# Side-chain replacements in a minibinder against YlbF

The target is the cell fate regulator YlbF (YheA/YmcA/DUF963 family) from Tissierellia.

Target sequence: MNAYDEAHRLAKSIKESDEYKEYLEKQKKAFLNEKNKEMIEDLRQRAFEIQMEQLSGNEVSEEKVEKVQKLQDVLMLNPDIKDYFMAEMRFSQLIADIYDIIEEAVNVDIEEK

Starting binder: SPNGLPPHANLLATLIVVDQGLERAIRRYRRDVAGGSGREARRAARRLHRDFRALFAFLSAALAEGREEMRRL

Predicted structure:
Amino acid sequence: MNAYDEAHRLAKSIKESDEYKEYLEKQKKAFLNEKNKEMIEDLRQRAFEIQMEQLSGNEVSEEKVEKVQKLQDVLMLNPDIKDYFMAEMRFSQLIADIYDIIEEAVNVDIEEK
Amino acid sequence: SPNGLPPHANLLATLIVVDQGLERAIRRYRRDVAGGSGREARRAARRLHRDFRALFAFLSAALAEGREEMRRL
Repeated sequence: MNAYDEAHRLAKSIKESDEYKEYLEKQKKAFLNEKNKEMIEDLRQRAFEIQMEQLSGNEVSEEKVEKVQKLQDVLMLNPDIKDYFMAEMRFSQLIADIYDIIEEAVNVDIEEK
Repeated sequence: SPNGLPPHANLLATLIVVDQGLERAIRRYRRDVAGGSGREARRAARRLHRDFRALFAFLSAALAEGREEMRRL
């Protein structure tokens, strides 16, 4: 059994999953409206900047956090955007679950000194 | 969320950080093993595993918050 061959089969299974297909379908639908796409990208950029401030040890602006909270609240009123966010979470959960399986195997092998 | 971000926005930010962190960790690993020594390769592998573990723990925490928000919807 070749681990690289099984990894390629796993990648194929991910691309064939309902989670991946739904994620791509909802992304396509949400991005058809250019205004929606621009607002989603703005949310992404603002959230990334806040995360980088926190990781750098800097104090995070409450004003920036509040603006992100308000933008997300407005976006969640749009059913296409809400559907996209939910599909993204389901797909991310699939990836995290797969990672947990791999990590258990790798931890055991690597932790043997 | 410790940074005050709502759960989905925190997940978005975390995905970007994890993607960039994985790429950087792999590049460092490749540089470190280029020397060819078995001891250096083992040290590089341990560092790579540590880096991946930290990045995926970070992602798992953001997903746990997102799962809770999704449950409420």

All structures and effects of sequence changes described here come from computational predictions of the interface, not from measurements.

## The second helix near the target's Asp100

The first design makes the replacement Ser60Lys, and it is predicted to beat the starting binder on binding by a wide margin. Ser60, on the binder's second helix, only grazes the target's Asp100. Lysine is long enough to lie against that aspartate and form a salt bridge with it. Elsewhere, binder Ala13 gains contact with target Phe48, and binder Arg67 gains a hydrogen bond to target Gln93, so the benefit in this sequence may go beyond the charge pair. This design becomes the parent, meaning the best so far and the one on which further replacements are made.

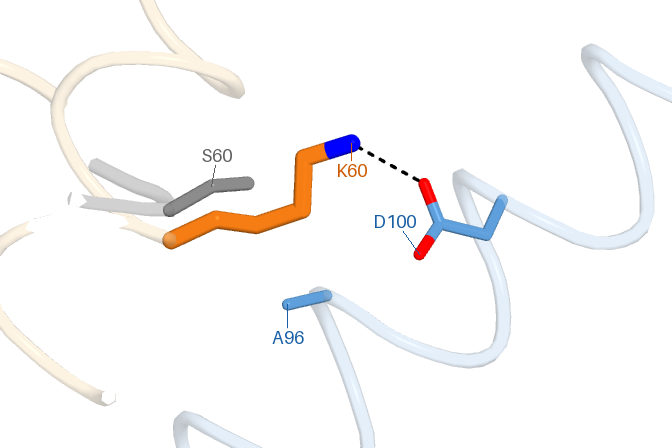
Ser60Lys beside target Ala96 and Asp100, with the old side chain in gray, the new one in orange and the target's residues in blue. In every panel, a dashed line is a polar contact in that particular model; the discussion ignores those that don't recur across predictions.

## The N-terminal loop and the two helices

With Pro6Asp and His8Met together, the predicted association with the target is weaker than in the parent. Pro6, in the binder's N-terminal loop, rests against target Val68, Gln69 and Gln72. Aspartate keeps only Gln69 and brings a negative charge close to target Asp73. On the first helix, methionine makes glancing contacts where His8 sat against target Phe85. Repulsion and poorer packing are both plausible causes.

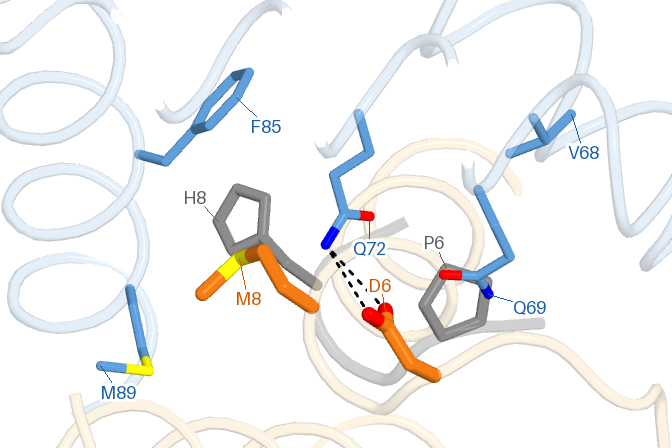
Pro6Asp and His8Met with target Val68, Gln69, Gln72, Phe85 and Met89.

One would expect the design with Thr14Lys, Leu15His, Ala45Phe and Phe56Asn to bind far more weakly than the parent. Lys14 preserves the hydrogen bond to target Gln51 and Phe45 finds target Val106, but His15 gives up the leucine's contact with target Glu88. Phe56 lies across target Ala96 and Tyr99, whereas asparagine loses Ala96 and hydrogen-bonds to target Asp100 and Glu103. Such bonds compete with water and may repay little of the lost aromatic surface, although any of the four replacements could contribute.

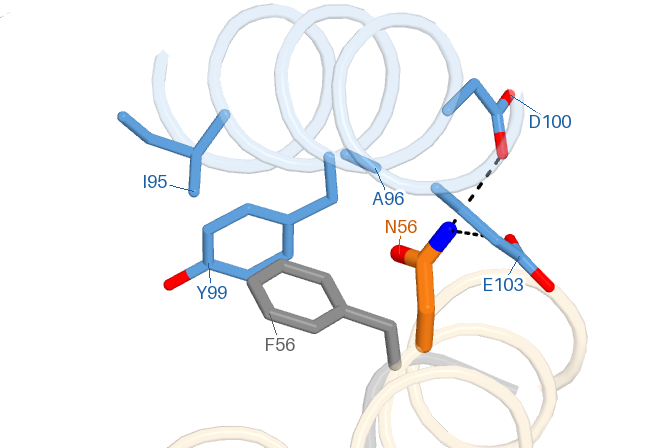
Phe56Asn among target Ile95, Ala96, Tyr99, Asp100 and Glu103.

After Pro6Ser, Leu15Met, Arg50Leu and Arg67Gln, predicted binding improves. Ser6 exchanges the proline's packing for a hydrogen bond to target Gln72, and binder His8 now bonds to the same glutamine. Met15 lies against target Glu88 as leucine did. Leu50 drops a salt bridge to target Glu112, while Gln67 trades a hydrogen bond to target Gln93 for contact with target Met89. The new bonds around Gln72 may outweigh those losses, but the credit belongs to the set. All four replacements pass into the new parent.

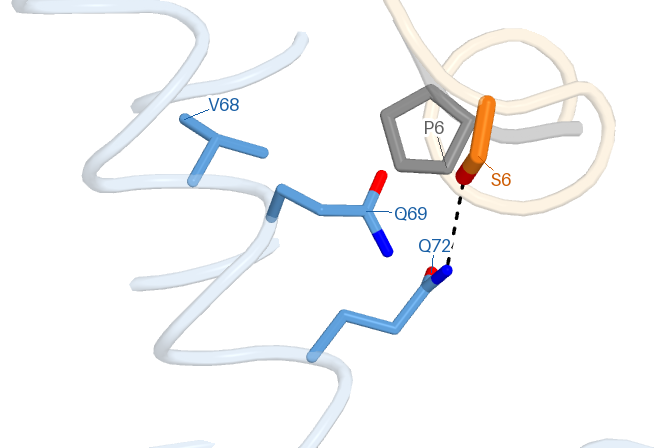
Pro6Ser next to target Val68, Gln69 and Gln72.

His8Tyr with Ile16Leu leaves the modelled hold on the target much looser than the parent's. His8 combines its bond to target Gln72 with packing against target Met76, Phe85 and Met89. The larger tyrosine loses both the bond and Phe85, and neighbouring binder Ala9 loses its backbone hydrogen bond to Gln72. Leu16 keeps target Phe48 but misses target Arg44, so a poorer fit at either position could be responsible.

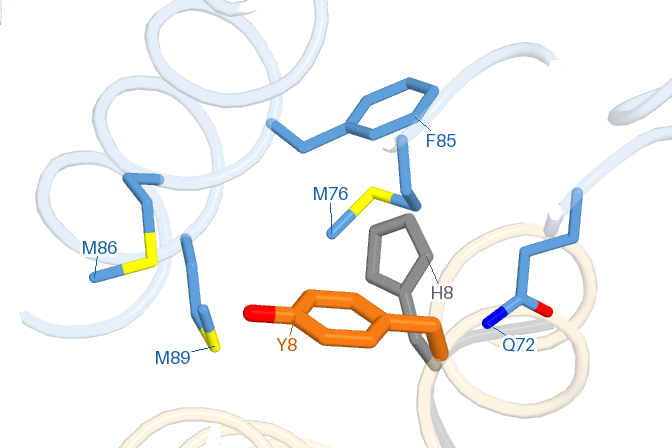
His8Tyr with target Gln72, Met76, Phe85, Met86 and Met89.

The design with Asn10Val and Leu73Ala shows much poorer predicted binding. It cannot be placed reliably on the target, so only the parent's contacts offer a clue. There, Asn10 hydrogen-bonds to target Gln51, while the terminal Leu73 merely brushes target Lys82. Valine has no side-chain amide to offer, which makes position 10 the likelier cause, though it is not tested alone.

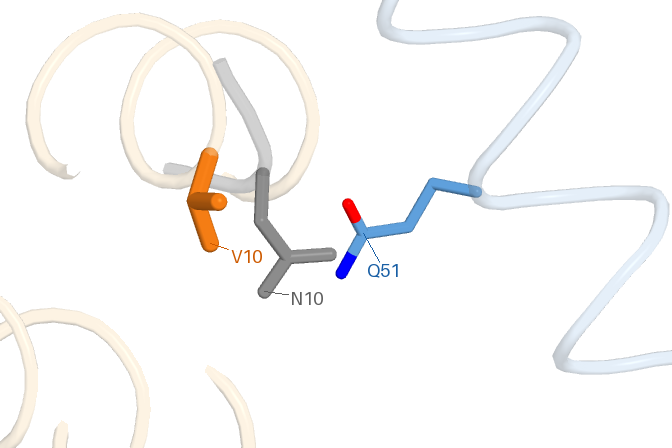
Asn10Val beside target Gln51.

## Around the target's Met89, Ser92 and Gln93

Against the parent, the combination of Leu5Arg, Ala9Gly, Val17Met and Leu63Tyr is predicted to lose heavily on binding, and no dependable bound arrangement emerges. In the parent, Leu5 sits on a hydrophobic patch formed by target Ala47, Ile50 and Val68, Val17 meets target Phe48, and Leu63 fits against target Met89, Ser92 and Gln93. A charge on that patch, a helix-weakening glycine at 9 and a bulky ring at 63 are all reasonable suspects.

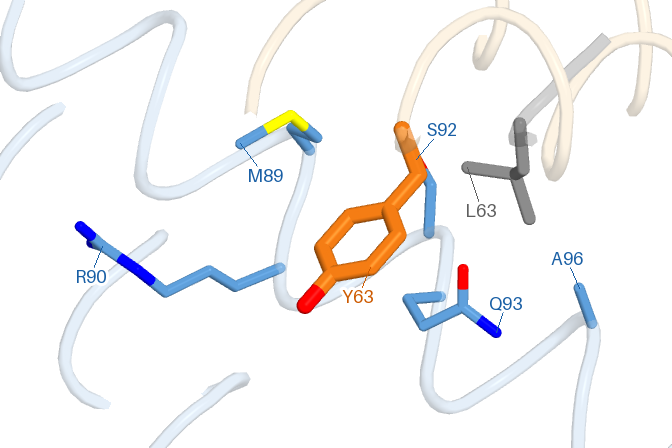
Leu63Tyr with target Met89, Arg90, Ser92, Gln93 and Ala96.

With Leu63Gly alone, the computed interaction is far weaker than in the parent, and the binder's position is again uncertain. This single replacement shows that position 63 matters in its own right. Glycine removes the whole side chain that met target Met89, Ser92 and Gln93, and its flexibility may also destabilize the binder's second helix.

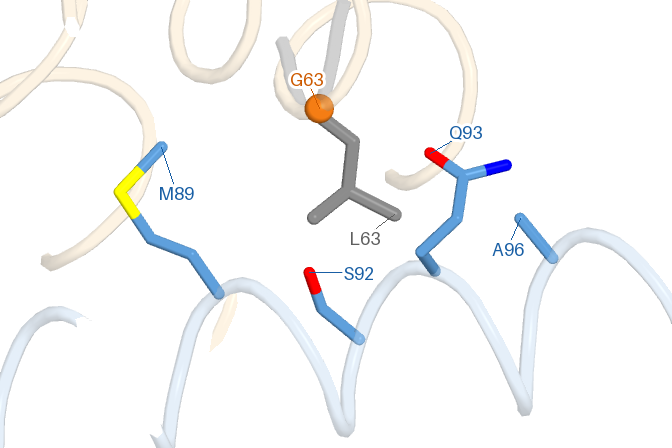
Leu63Gly facing target Met89, Ser92, Gln93 and Ala96.

One would expect the design with His49Tyr and Leu63Ile to bind much less tightly than the parent. Tyr49 gains packing against target Val108 and Ile110, where histidine only skimmed target Glu103. Ile63 keeps target Ser92 and Gln93 but loses Met89, and binder His8 loses target Met76. Isoleucine branches closer to the backbone than leucine, so position 63 may need leucine's shape as well as its hydrophobicity. A cost from Tyr49 cannot be excluded.

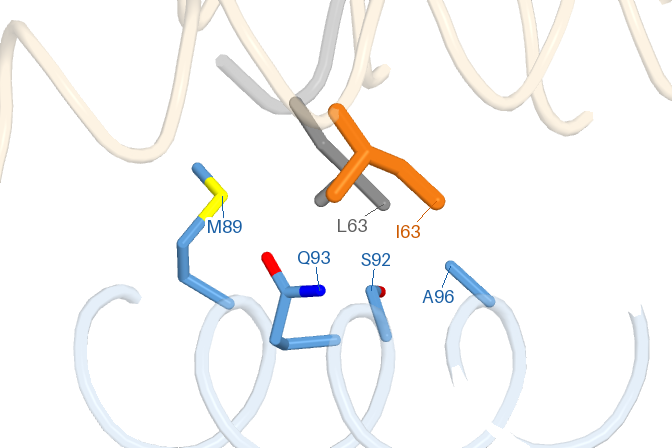
Leu63Ile facing target Met89, Ser92, Gln93 and Ala96.

## Along the target's C-terminal stretch

After Pro2Asp and Arg46Lys, predicted binding remains comparable, and the parent is kept. Binder residue 2 has only marginal contact with target Gln54 in either form. Lys46 reaches target Ile110 and forms a salt bridge with target Glu112, where arginine had no steady partner. A charge pair near the end of a chain may be too exposed and mobile to add much.

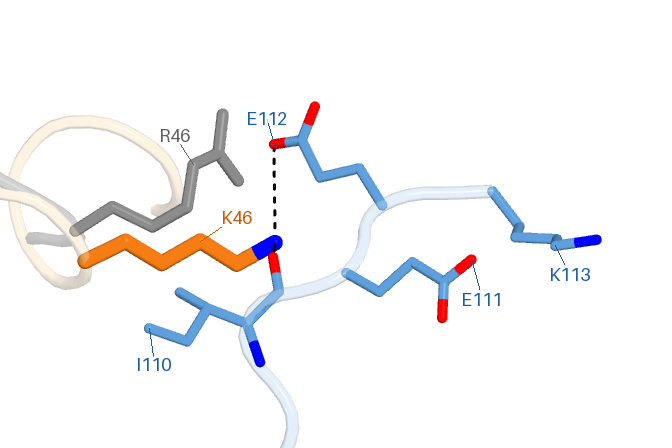
Arg46Lys near target Ile110, Glu111, Glu112 and Lys113.

Thr14Ser with Phe56Val leaves the predicted grip far looser than the parent's. Ser14 still hydrogen-bonds to target Gln51, and Val56 still touches target Tyr99 while adding Glu103. Other contacts shift both ways: binder Val17 gains target Leu55, for example, while binder Leu12 loses target Phe85. The contacts do not clearly explain so large a drop, although both new side chains are smaller and may fill the interface less well.

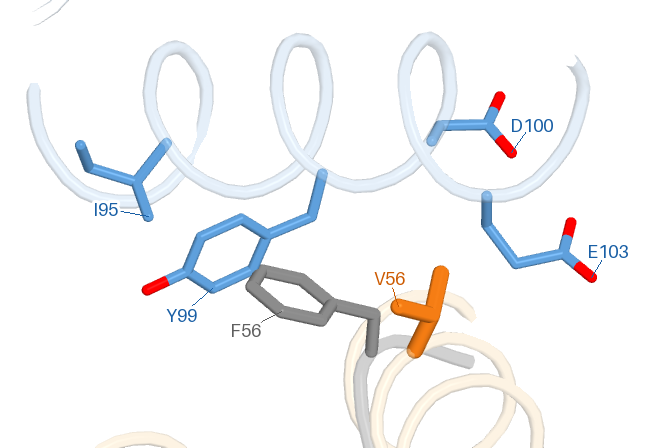
Phe56Val with target Ile95, Tyr99, Asp100 and Glu103.

The design carrying Arg46Thr, His49Tyr, Leu50Met and Leu63His shows far poorer computed binding, with no trustworthy placement on the target. Of these four binder positions, only 63 is firmly engaged in the parent. A polar ring in place of that leucine is therefore the leading suspect, in keeping with the other replacements there, but it is not isolated here.

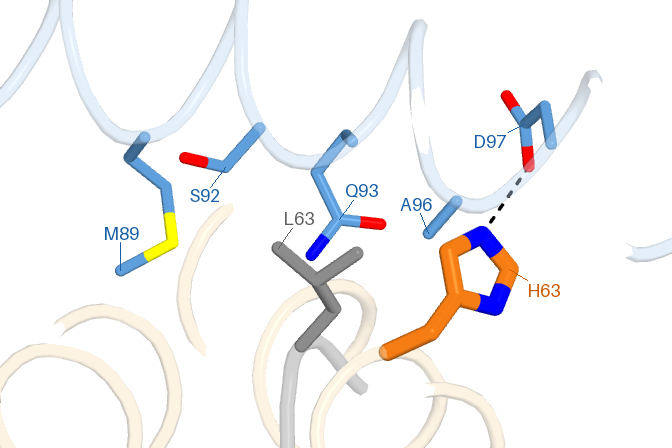
Leu63His with target Met89, Ser92, Gln93, Ala96 and Asp97.

## Around the target's Gln72

Against the parent, Ser6Glu alone is predicted to lose on binding by a large margin. Glutamate lies against target Gln69 and gives up the serine's hydrogen bond to target Gln72. Its neighbours suffer too, with binder Leu5 losing target Ala47 and binder His8 losing target Phe85. Together with the earlier Asp6 design, this suggests that an acidic side chain unsettles the loop, perhaps because target Asp73 is nearby.

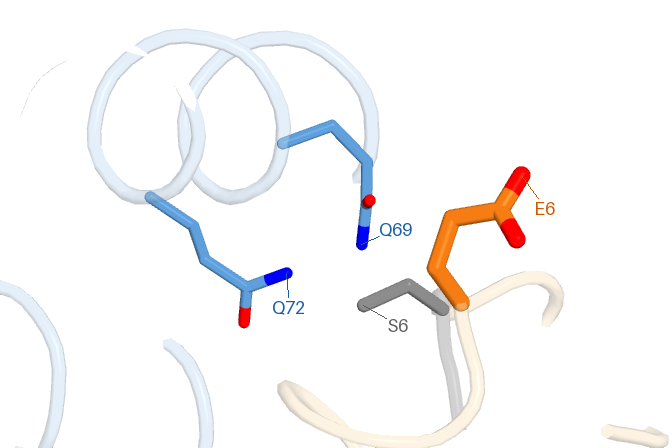
Ser6Glu beside target Gln69 and Gln72.

With His8Leu and Met15Arg, the modelled interaction is about as strong as in the parent, and the pair is not carried forward. Leu8 stays against target Gln72, Met76 and Phe85, but it loses Met89, and the hydrogen bonds from binder positions 8 and 9 to Gln72 disappear. Arg15 adds a salt bridge to target Glu88 and a hydrogen bond to target Ser92. The two effects may cancel, or each may be small.

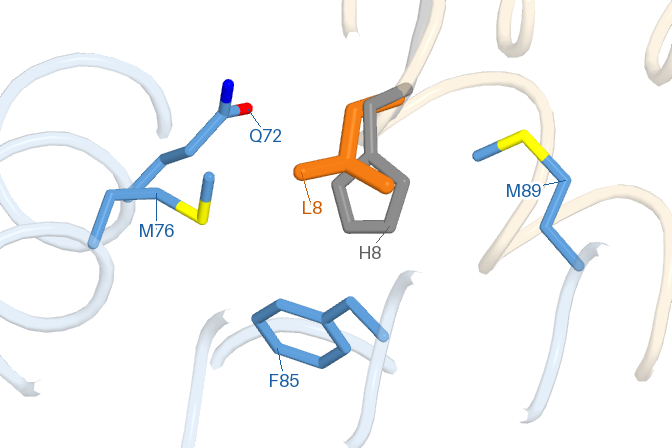
His8Leu with target Gln72, Met76, Phe85 and Met89.

One would expect Pro2Val, Leu5Tyr, Ala9Ser and Phe58Tyr together to make binding far weaker than in the parent. The complex is too uncertain for new contacts to be read. Tyrosine may be too large for Leu5's place against target Ala47, Ile50 and Val68. The design also adds hydroxyl groups at position 9, beside target Gln72, and at 58, beside target Gln51, which could be costly if they are buried without partners.

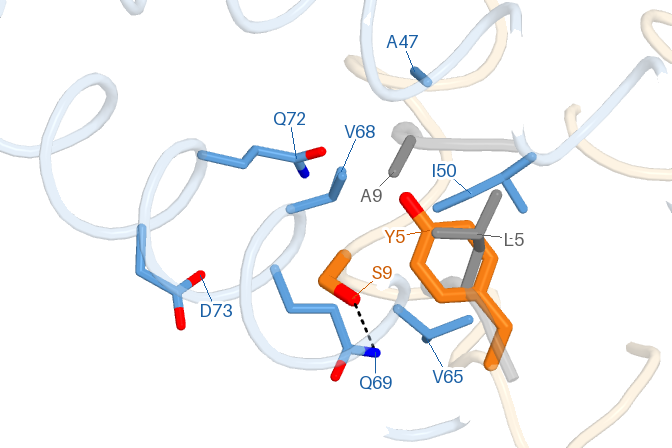
Leu5Tyr and Ala9Ser with target residues including Ala47, Ile50, Val68 and Gln72.

## The target-facing sides of both helices

After Lys60Ser, which restores the starting residue, predicted binding stays about level with the parent's. Serine loses the salt bridge to target Asp100 and keeps only a light touch on target Ala96. Given the large effect of the opposite replacement in the first design, the value of Lys60 seems to depend on the rest of the sequence. The replacements adopted since may have made it dispensable, though the contacts do not settle this. The parent retains Lys60.

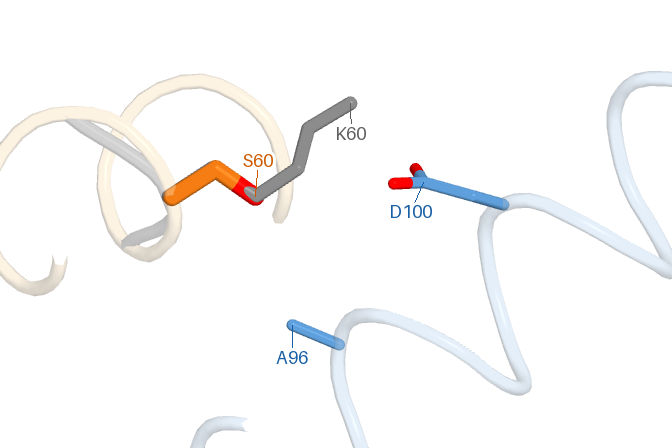
Lys60Ser beside target Ala96 and Asp100.

Ala9Arg, Gln20Met, Arg46Ile and Phe52Tyr leave the computed hold much looser than the parent's, and the binder finds no well-defined position. In the parent, binder residues 20, 46 and 52 have little or no target contact, whereas Ala9 lies close enough for a backbone hydrogen bond to target Gln72. Arginine may simply not fit there, although the other replacements could also play a part.

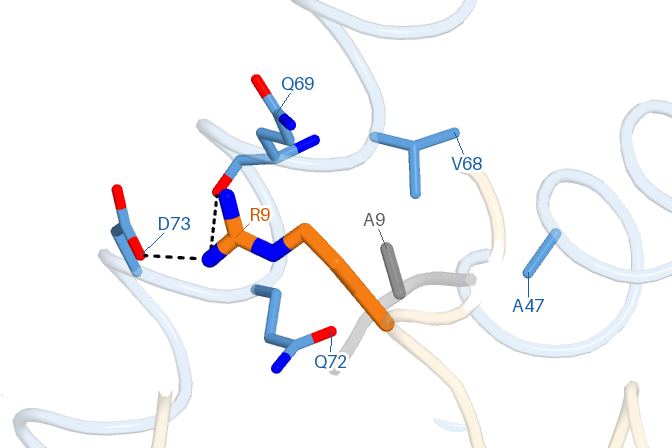
Ala9Arg among target Ala47, Val68, Gln69, Gln72 and Asp73.

The design with His8Leu and Val17Tyr shows better predicted binding than the parent. Val17 touches only target Phe48, while tyrosine extends across target Phe48, Met52 and Leu55, a hydrophobic surface well suited to a ring. Leu8 keeps packing against target Gln72 and Phe85 without the histidine's hydrogen bond. Binder Gln20 and Met70 gain contacts, while binder Ala9 and Asn10 lose backbone hydrogen bonds and binder Arg53 loses a salt bridge to target Glu103. Since Leu8 gave only a tie when paired with Arg15, Tyr17 is the more plausible source of the gain, but neither replacement is tested alone. Both are kept.

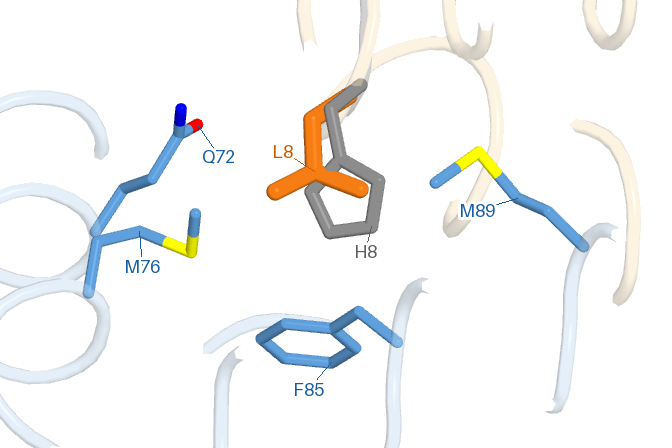
His8Leu alongside target Gln72, Met76, Phe85 and Met89.

## The whole interface

That design is the best overall, with predicted binding far better than the starting binder's. It carries Pro6Ser, His8Leu, Leu15Met, Val17Tyr, Arg50Leu, Ser60Lys and Arg67Gln, and its interface is modelled with confidence.

Final binder: SPNGLSPLANLLATMIYVDQGLERAIRRYRRDVAGGSGREARRAARRLHLDFRALFAFLKAALAEGQEEMRRL

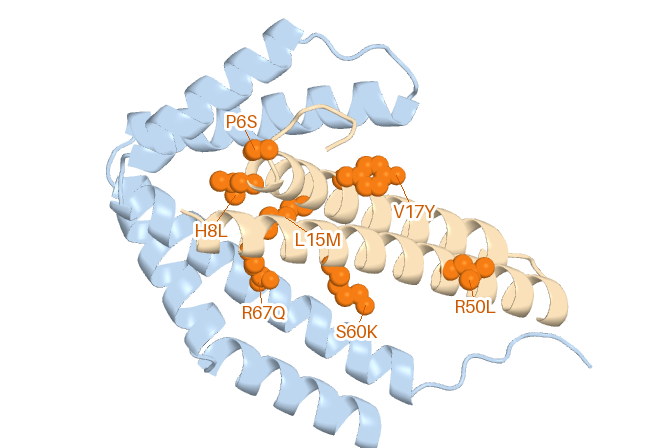
The final complex, with the target in pale blue, the binder in pale orange and the side chains that differ from the start as orange spheres.

On the binder's loop and first helix, the predictions favor close-fitting hydrophobic side chains: Leu5 against target Ala47, Ile50 and Val68, Leu8 and Leu12 against target Phe85, and Ala13, Ile16 and Tyr17 around target Phe48. Neutral polar groups serve the target's glutamines, with binder Ser6 bonding to Gln72 and binder Asn10 and Thr14 to Gln51.

On the second helix, they favor Leu63 against target Met89, Ser92 and Gln93, and Phe56 against target Ala96 and Tyr99, with binder Met70 covering the target's Met76, Met86 and Met89. Lysine at 60 suits target Asp100, although its benefit depends on the surrounding sequence.

The predictions argue most clearly against an acidic residue at binder position 6 and against replacing Leu63. On the weaker evidence of combined replacements, they also favor leaving Leu5, Ala9, Asn10 and Phe56 alone. Extra salt bridges bring no dependable predicted gain, so the fit of the hydrophobic side chains and the bonds to the target's glutamines are the features to preserve first.